# Nanobody mutations against laminin subunit alpha

The target was laminin subunit alpha from Eumalacostraca, possibly a single domain of it.

Target sequence: MCASGYHGKATKGTPYDCLICACPLPSKTNNFAESCDFLDDGQSIRCDCKEGYVGERCEHCAAGYYGQPEILGQRCQPCQCNENINPNDLDACDYITGHCLTCLNNTYGNACERCAPGYFGDAIALKNCEHHCLAYQHTWSQDI

Starting nanobody, numbered sequentially along the chain: EVQLVESGGGLVQAGGSLRLSCVASGIFYKKSAYAWYRQPPGNERDWVATIRGDKAVYADSVKGRFTVSRDNAKNTLYLQMNSLEPEDTATYYCWDLNREIWGQGTLVTVSS

In silico complex, binder last:
């Protein structure tokens, strides 16, 4: 029985009885599976992907993640959008750059870190981007 | 490479109307947000309107006169400008909020 992250049968006495799961690459750096198994044909593998990876060979990032896991040395990373995206939306961030694309709460920016033009407030901490200009409120306070 | 191209500007009499277009090359994400800005001669660029999905907000100076809309199938953003005033004279730019890119602008001149 091969170690975790490997597949094959350690009983044949060959130098390649246990091989790294190709999930997606046959490399320690680019194996993103918890485990893999041979399919019934004995030649195909099924990858049980780690969190953040999807696809039959863990070749894609899950929603809310970005990266190109099929490129040696690259991995999926969480999109950092200041909690201003729907993490289940596959289009929430750019799968290559991680730039946030579908910012919620009237925010925008590569990390949804700014109120959209025409909205005012604090996009990150208070999440109160509104079309009513907050600077106008100082005018009424001066009427005392 | 992504580009935004504005068109539809020109010379118009006060009280007239123009419709500006902004065509995006590449993918026009239907959930993306876009904005219109304008730069009057000798002045800084001013915000005009923002559209997010189907919801739009406007600067007070254009509210009720300008309407922004989008056609995702044609990768096109529109600005309908009515009841134009000489103060509306400016180069108009579209802005893709998500990619943070500007178009080259289209000049609108409103004569009195």
């Amino acid at each position: 029985m091969c170690a975790s992250g490997y597949h094959g049968k350690a009983t044949k006495g060959t130098p390649y009885d246990c091989l790294i799961c190709a999930c997606p690459l046959p490399s320690k750096t680019n194996n993103f599976a918890e485990s893999c198994d041979f399919l019934d044909d004995g030649q195909s593998i099924r990858c049980d992907c780690k969190e953040g990876y999807v696809g039959e060979r863990c070749e894609h990032c899950a929603a809310g993640y970005y990266g190109q896991p099929e490129i040696l040395g690259q991995r999926c990373q969480p999109c950092q959008c200041n909690e201003n995206i729907n993490p289940n939306d596959l289009d929430a961030c750019d799968y290559i750059t991680g730039h946030c694309l579908t910012c919620l709460n009237n925010t925008y920016g590569n990390a949804c870190e700014r109120c959209a033009p025409g909205y005012f407030g604090d996009a990150i901490a208070l999440k109160n981007c509104e079309h009513h200009c907050l600077a106008y409120q100082h005018t009424w306070s001066q009427d005392i | 490479e992504v580009q935004l191209v504005e068109s539809g500007g020109g010379l118009v009499q006060a009280g007239g109307s123009l419709r500006l277009s902004c065509v995006a090359s590449g993918i026009f994400y239907k959930k993306s947000a876009y904005a219109w800005y304008r730069q009057p001669p000798g002045n800084e660029r001013d915000w005009v309107a923002t559209i997010r999905g189907d919801k739009a907000v406007y600067a007070d100076s254009v509210k009720g006169r300008f309407t922004v809309s989008r056609d995702n199938a044609k990768n096109t953003l529109y600005l309908q400008m009515n009841s134009l005033e000489p103060e509306d004279t400016a180069t108009y730019y579209c802005w893709d909020l998500n990619r943070e890119i500007w178009g080259q602008g289209t000049l609108v001149t409103v004569s009195s």

Every structure and outcome here was predicted, and none was measured.

## 1. E100→S

We begin in the binder's CDR3 with E100→S, which sent computed binding sharply down. The glutamate had formed a salt bridge with target R114, and with serine there was no reliable pose. Losing a negative charge near that arginine may have been the cause. The starting nanobody remained the template, our best design so far.

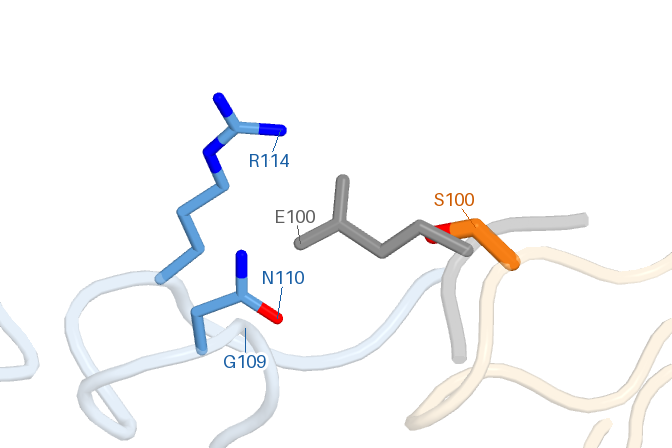
Binder E100→S beside target N110 and R114, with the old side chain gray, the new one orange and target residues blue. In every panel, a dashed line is a polar contact in that particular model; only those that persist from model to model count as bonds in the text.

## 2. T50→K and N98→Y

Next came T50→K in CDR2 with N98→Y in CDR3, and predicted binding was greatly reduced. Binder T50 had hydrogen-bonded to the backbone of target P117, and binder N98 to that of target L101. The variant found no convincing placement. Both replacements were bulkier and may have crowded the target, though either could have been responsible.

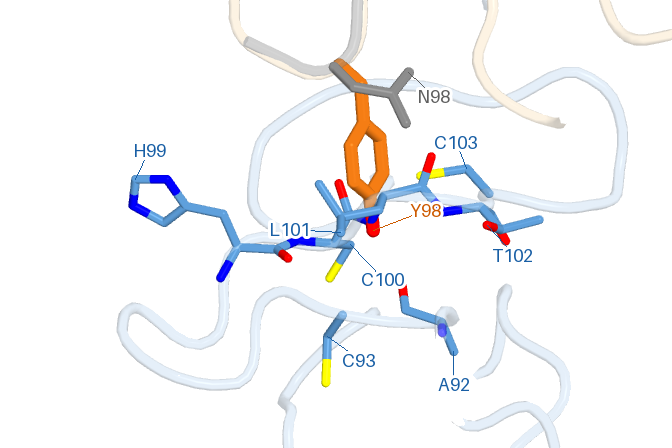
Binder N98→Y, laid onto the template's pose, near target C100, L101 and T102.

## 3. S32→R

The CDR1 mutation S32→R was predicted to weaken binding. The serine had made no lasting contact with the target, yet arginine left the pose uncertain. The contacts did not explain this loss.

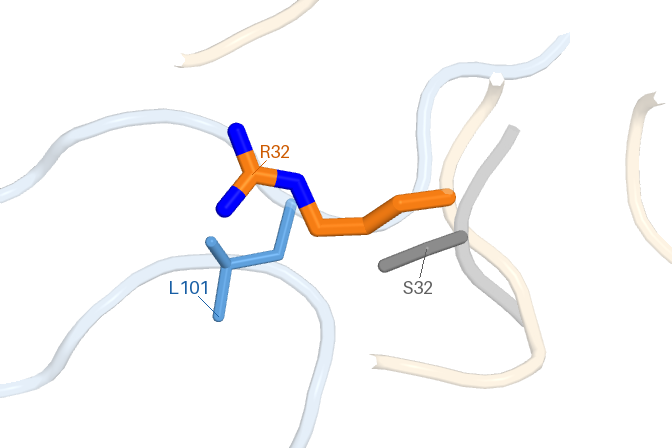
Binder S32→R near target L101.

## 4. N98→A

With N98→A in CDR3, computed binding went up. Alanine still rested against target L101, although the hydrogen bond to its backbone was gone. A small nonpolar group may have suited the leucine better than an amide, which is costly to strip of water. This design became the template.

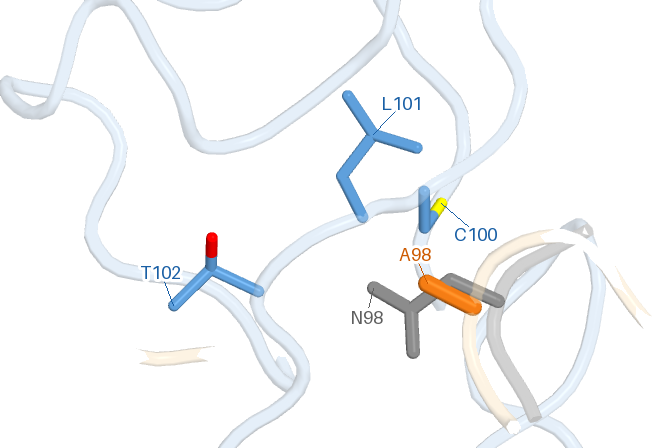
Binder N98→A beside target C100, L101 and T102.

## 5. Y29→T and K31→Y

Two CDR1 mutations, Y29→T and K31→Y, gave a design expected to be a much weaker binder. Binder Y29 had only grazed target L101, whereas K31 had formed a salt bridge with target D89 and leaned on T102. No dependable pose emerged. Losing the positive charge was a plausible cause, but it was not tested alone.

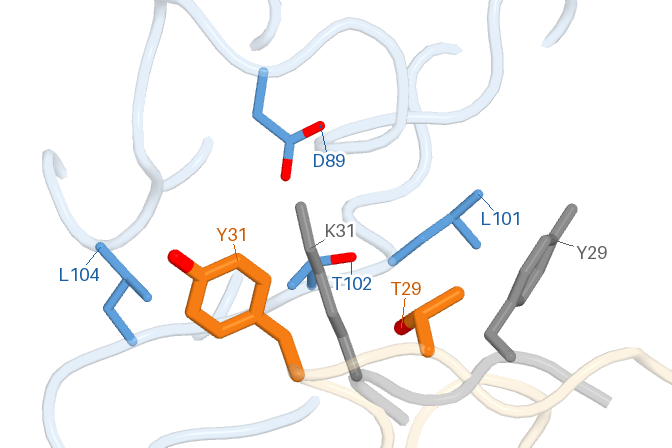
Binder Y29→T and K31→Y near target D89, L101 and T102.

## 6. T50→N and V57→Y

For T50→N with V57→Y, both in CDR2, the predicted effect was strongly negative. The threonine had bonded to the backbone of target P117, and the valine had nestled against target Y119 and H131. The new design could not be placed with confidence. Asparagine can hydrogen-bond too, but its geometry may not have fitted, or tyrosine may have been too large.

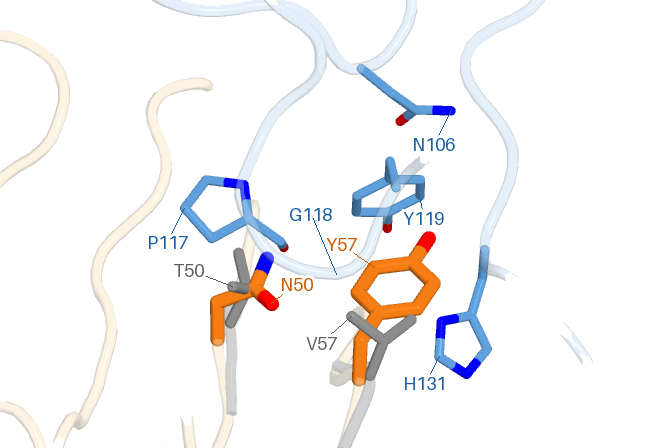
Binder T50→N and V57→Y, laid onto the template's pose, near target P117, Y119 and H131.

## 7. Y29→H and K31→R

Combining Y29→H and K31→R in CDR1 reduced predicted binding. Arginine kept both the salt bridge to target D89 and the contact with T102, while histidine lost the faint touch on target L101. So small a change in contacts did not account for the drop, but keeping the charge was evidently not enough.

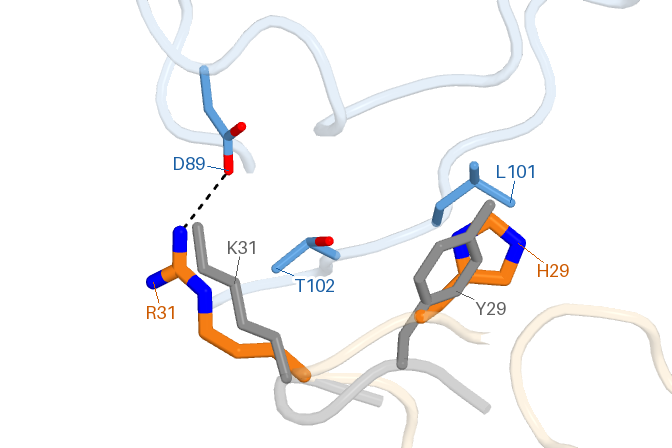
Binder Y29→H and K31→R near target D89, L101 and T102.

## 8. Y29→F and R99→Y

Now take Y29→F in CDR1 with R99→Y in CDR3: predicted binding was improved. Binder R99 had made no steady contact, but tyrosine lay against target L101, a natural partner for an aromatic ring. F29 had no regular contact with the target. Elsewhere, binder K31 gained packing and a salt bridge with target D91.

Either gain could have helped, and neither mutation could be credited alone. Both entered the template.

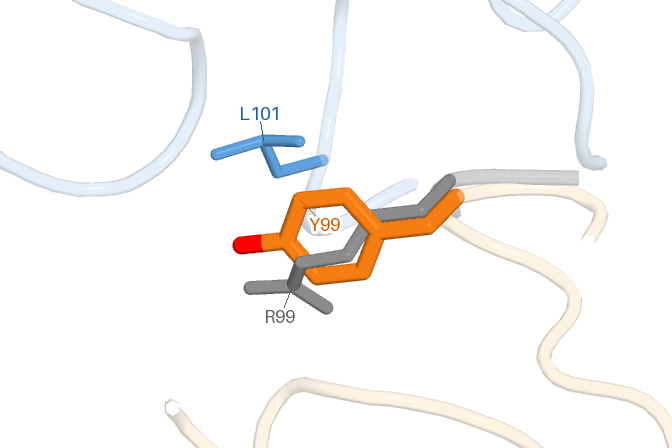
Binder R99→Y beside target L101.

## 9. R52→I and G53→S

The CDR2 pair R52→I and G53→S was predicted to strengthen binding. In the template, binder R52 had hydrogen-bonded to target N106 and the backbone of C103, and had also packed against N106. Isoleucine gave up those bonds and settled against N106 and Y119. Binder position 53 made no stable contact before or after.

Compact hydrophobic packing may have served better than a flexible, charged side chain, although serine could also have influenced the loop's shape. The template took on both mutations.

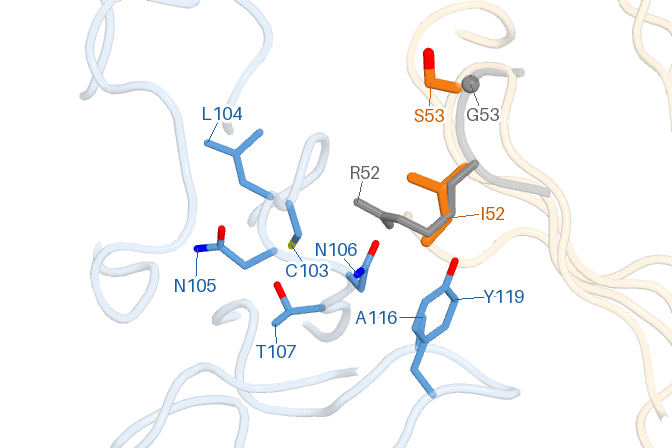
Binder R52→I and G53→S near target C103, N106 and Y119.

## 10. I52→W and E100→Q

Computed binding went far down with I52→W in CDR2 and E100→Q in CDR3. The isoleucine had fitted against target N106 and Y119, while the glutamate had touched target Y108 and paired with R114. The pose became unreliable. Tryptophan may have overfilled its site, and glutamine, like serine earlier, removed the negative charge.

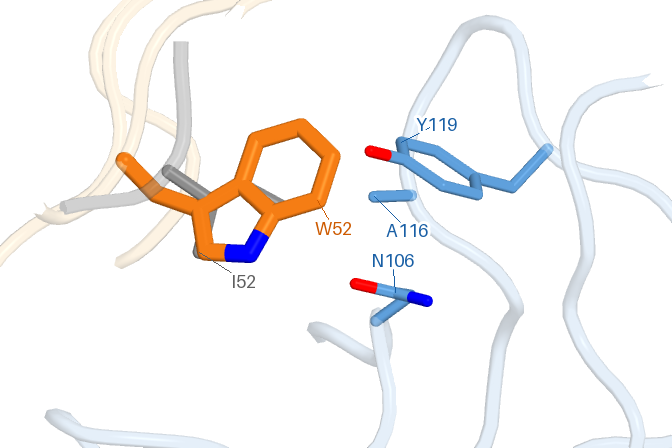
Binder I52→W, laid onto the template's pose, near target N106, A116 and Y119.

## 11. L97→P and Y99→Q

Within CDR3, L97→P and Y99→Q greatly reduced predicted binding. Binder L97 had sat against target Y108, A116 and P117, and binder Y99 against L101. No credible pose remained. Shorter proline and polar glutamine probably covered these nonpolar surfaces poorly, and proline may also have distorted the loop.

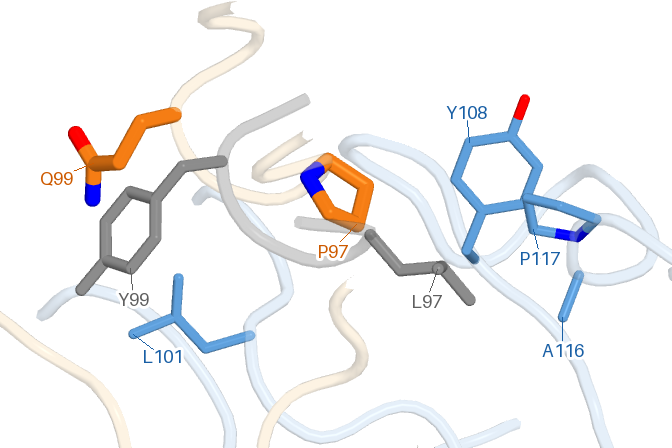
Binder L97→P and Y99→Q near target L101, Y108, A116 and P117.

## 12. K31→L and L97→W

The design carrying K31→L in CDR1 and L97→W in CDR3 was expected to be a far weaker binder. Leucine could not replace the lysine's salt bridges to target D89 and D91, and tryptophan may have been too big for the site at target Y108, A116 and P117. With no trustworthy pose, the two explanations stayed unresolved.

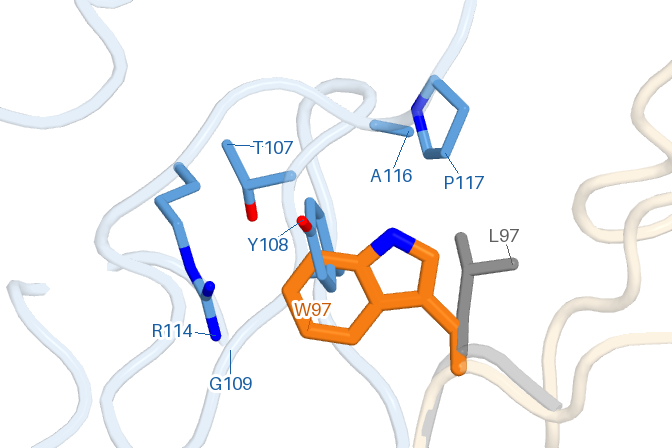
Binder L97→W, laid onto the template's pose, near target Y108, A116 and P117.

## 13. Y58→S and E100→D

With Y58→S in CDR2 and E100→D in CDR3, predicted binding was essentially unchanged. Binder position 58 only brushed target H131 either way. The shorter aspartate lost the glutamate's contacts with target Y108 and R114, so that salt bridge was dispensable here. Set beside serine and glutamine, this suggested that the negative charge mattered more than the exact pairing. The template stayed as it was.

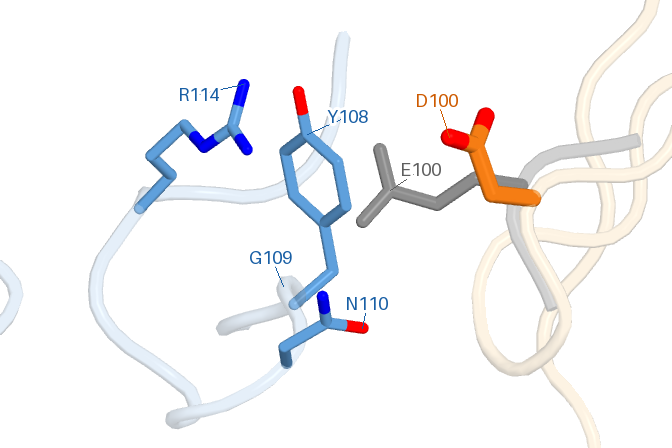
Binder E100→D near target Y108 and R114.

## 14. T50→N and L97→Y

Pairing T50→N in CDR2 with L97→Y in CDR3 had a large negative predicted effect. The threonine's backbone bond and the leucine's packing had both involved target P117, and without these residues the binder found no clear position. Asparagine may have misplaced the bond, or tyrosine's hydroxyl may have fitted badly on a largely nonpolar patch.

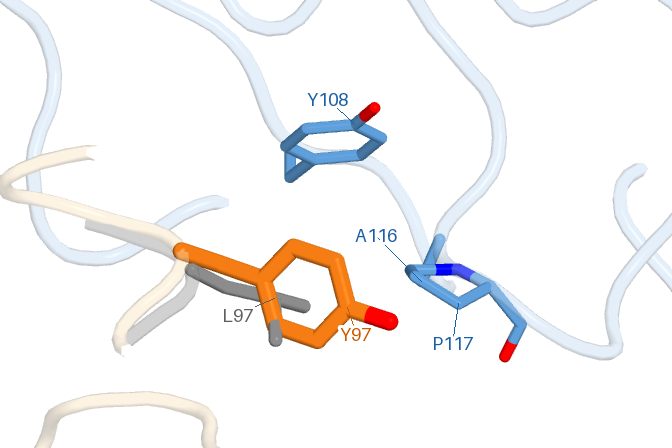
Binder L97→Y, laid onto the template's pose, near target Y108, A116 and P117.

## 15. L97→F and A98→P

Computed binding held about level with L97→F and A98→P in CDR3. Phenylalanine kept the leucine's contacts with target Y108, A116 and P117, so a ring could fit there. Proline touched target L101 more lightly than alanine had. Binder A35 gained contact with P117, while binder E100 lost Y108 and R114. These shifts may have offset each other, and neither mutation was kept.

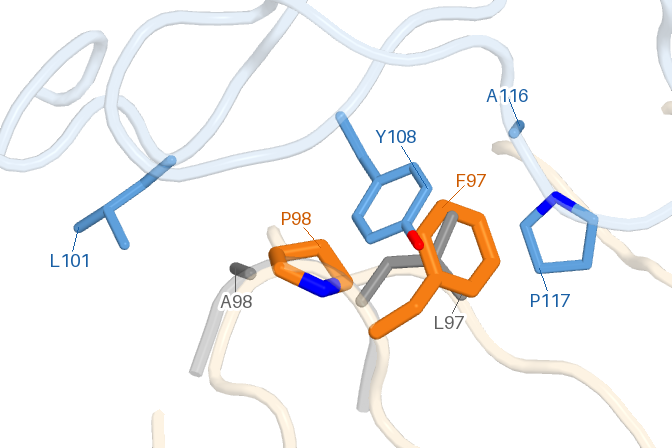
Binder L97→F and A98→P near target L101, Y108, A116 and P117.

## 16. T50→V

On its own, T50→V in CDR2 was predicted to weaken binding greatly. Valine has nearly the shape of threonine, with a methyl in place of the hydroxyl. The hydrogen bond to the backbone of target P117 vanished, leaving only glancing contact with P117 and Y119. That pointed to a precisely placed hydroxyl, which would also fit the losses in designs carrying lysine or asparagine here.

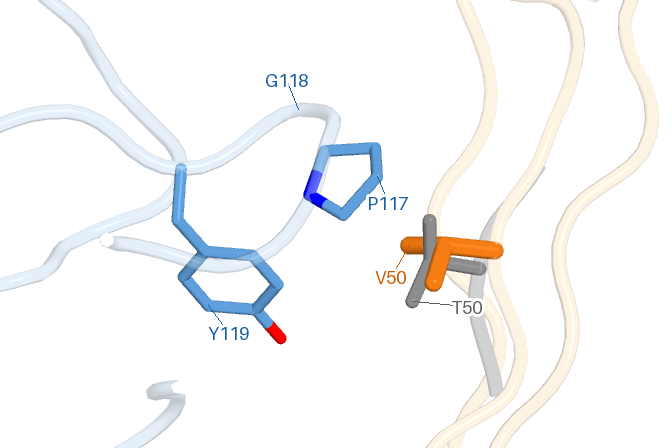
Binder T50→V beside target P117, G118 and Y119.

## What this target wants from a binder

The best design was number 9, carrying Y29→F, R52→I, G53→S, N98→A and R99→Y. It was expected to be a much stronger binder than the start, with moderate confidence in its modelled interface.

Final sequence: EVQLVESGGGLVQAGGSLRLSCVASGIFFKKSAYAWYRQPPGNERDWVATIISDKAVYADSVKGRFTVSRDNAKNTLYLQMNSLEPEDTATYYCWDLAYEIWGQGTLVTVSS

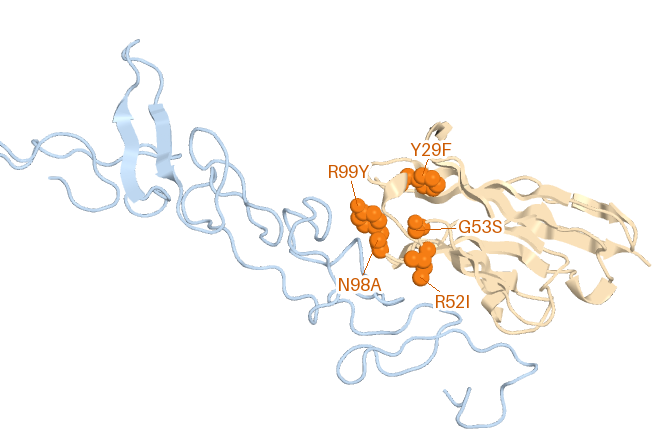
The final complex, with the target pale blue, the binder pale orange and side chains that differ from the start as orange spheres.

The interface lay on target loops, with P117 at its heart. Binder Y37, W47, W95 and L97 packed around that proline, and binder D60 touched target L134 elsewhere. Of these, only L97 was varied.

The predictions favored threonine at binder position 50, bonded to the P117 backbone, and leucine at 97, where phenylalanine was tolerated. Compact hydrophobic residues, I52 and V57, suited the surface around target Y119. Against target L101, they favored a small residue at binder position 98 and, less certainly, tyrosine at 99. The preferred charges were lysine at 31, facing target D89 and D91, and an acidic residue at 100, near R114.

They argued against losing the hydroxyl at 50, removing the charge at 100 or putting arginine at 32. Replacing K31, large aromatics at 52, 57 or 98, and proline, tyrosine or tryptophan at 97 also looked unfavorable, though these were only tested alongside other mutations.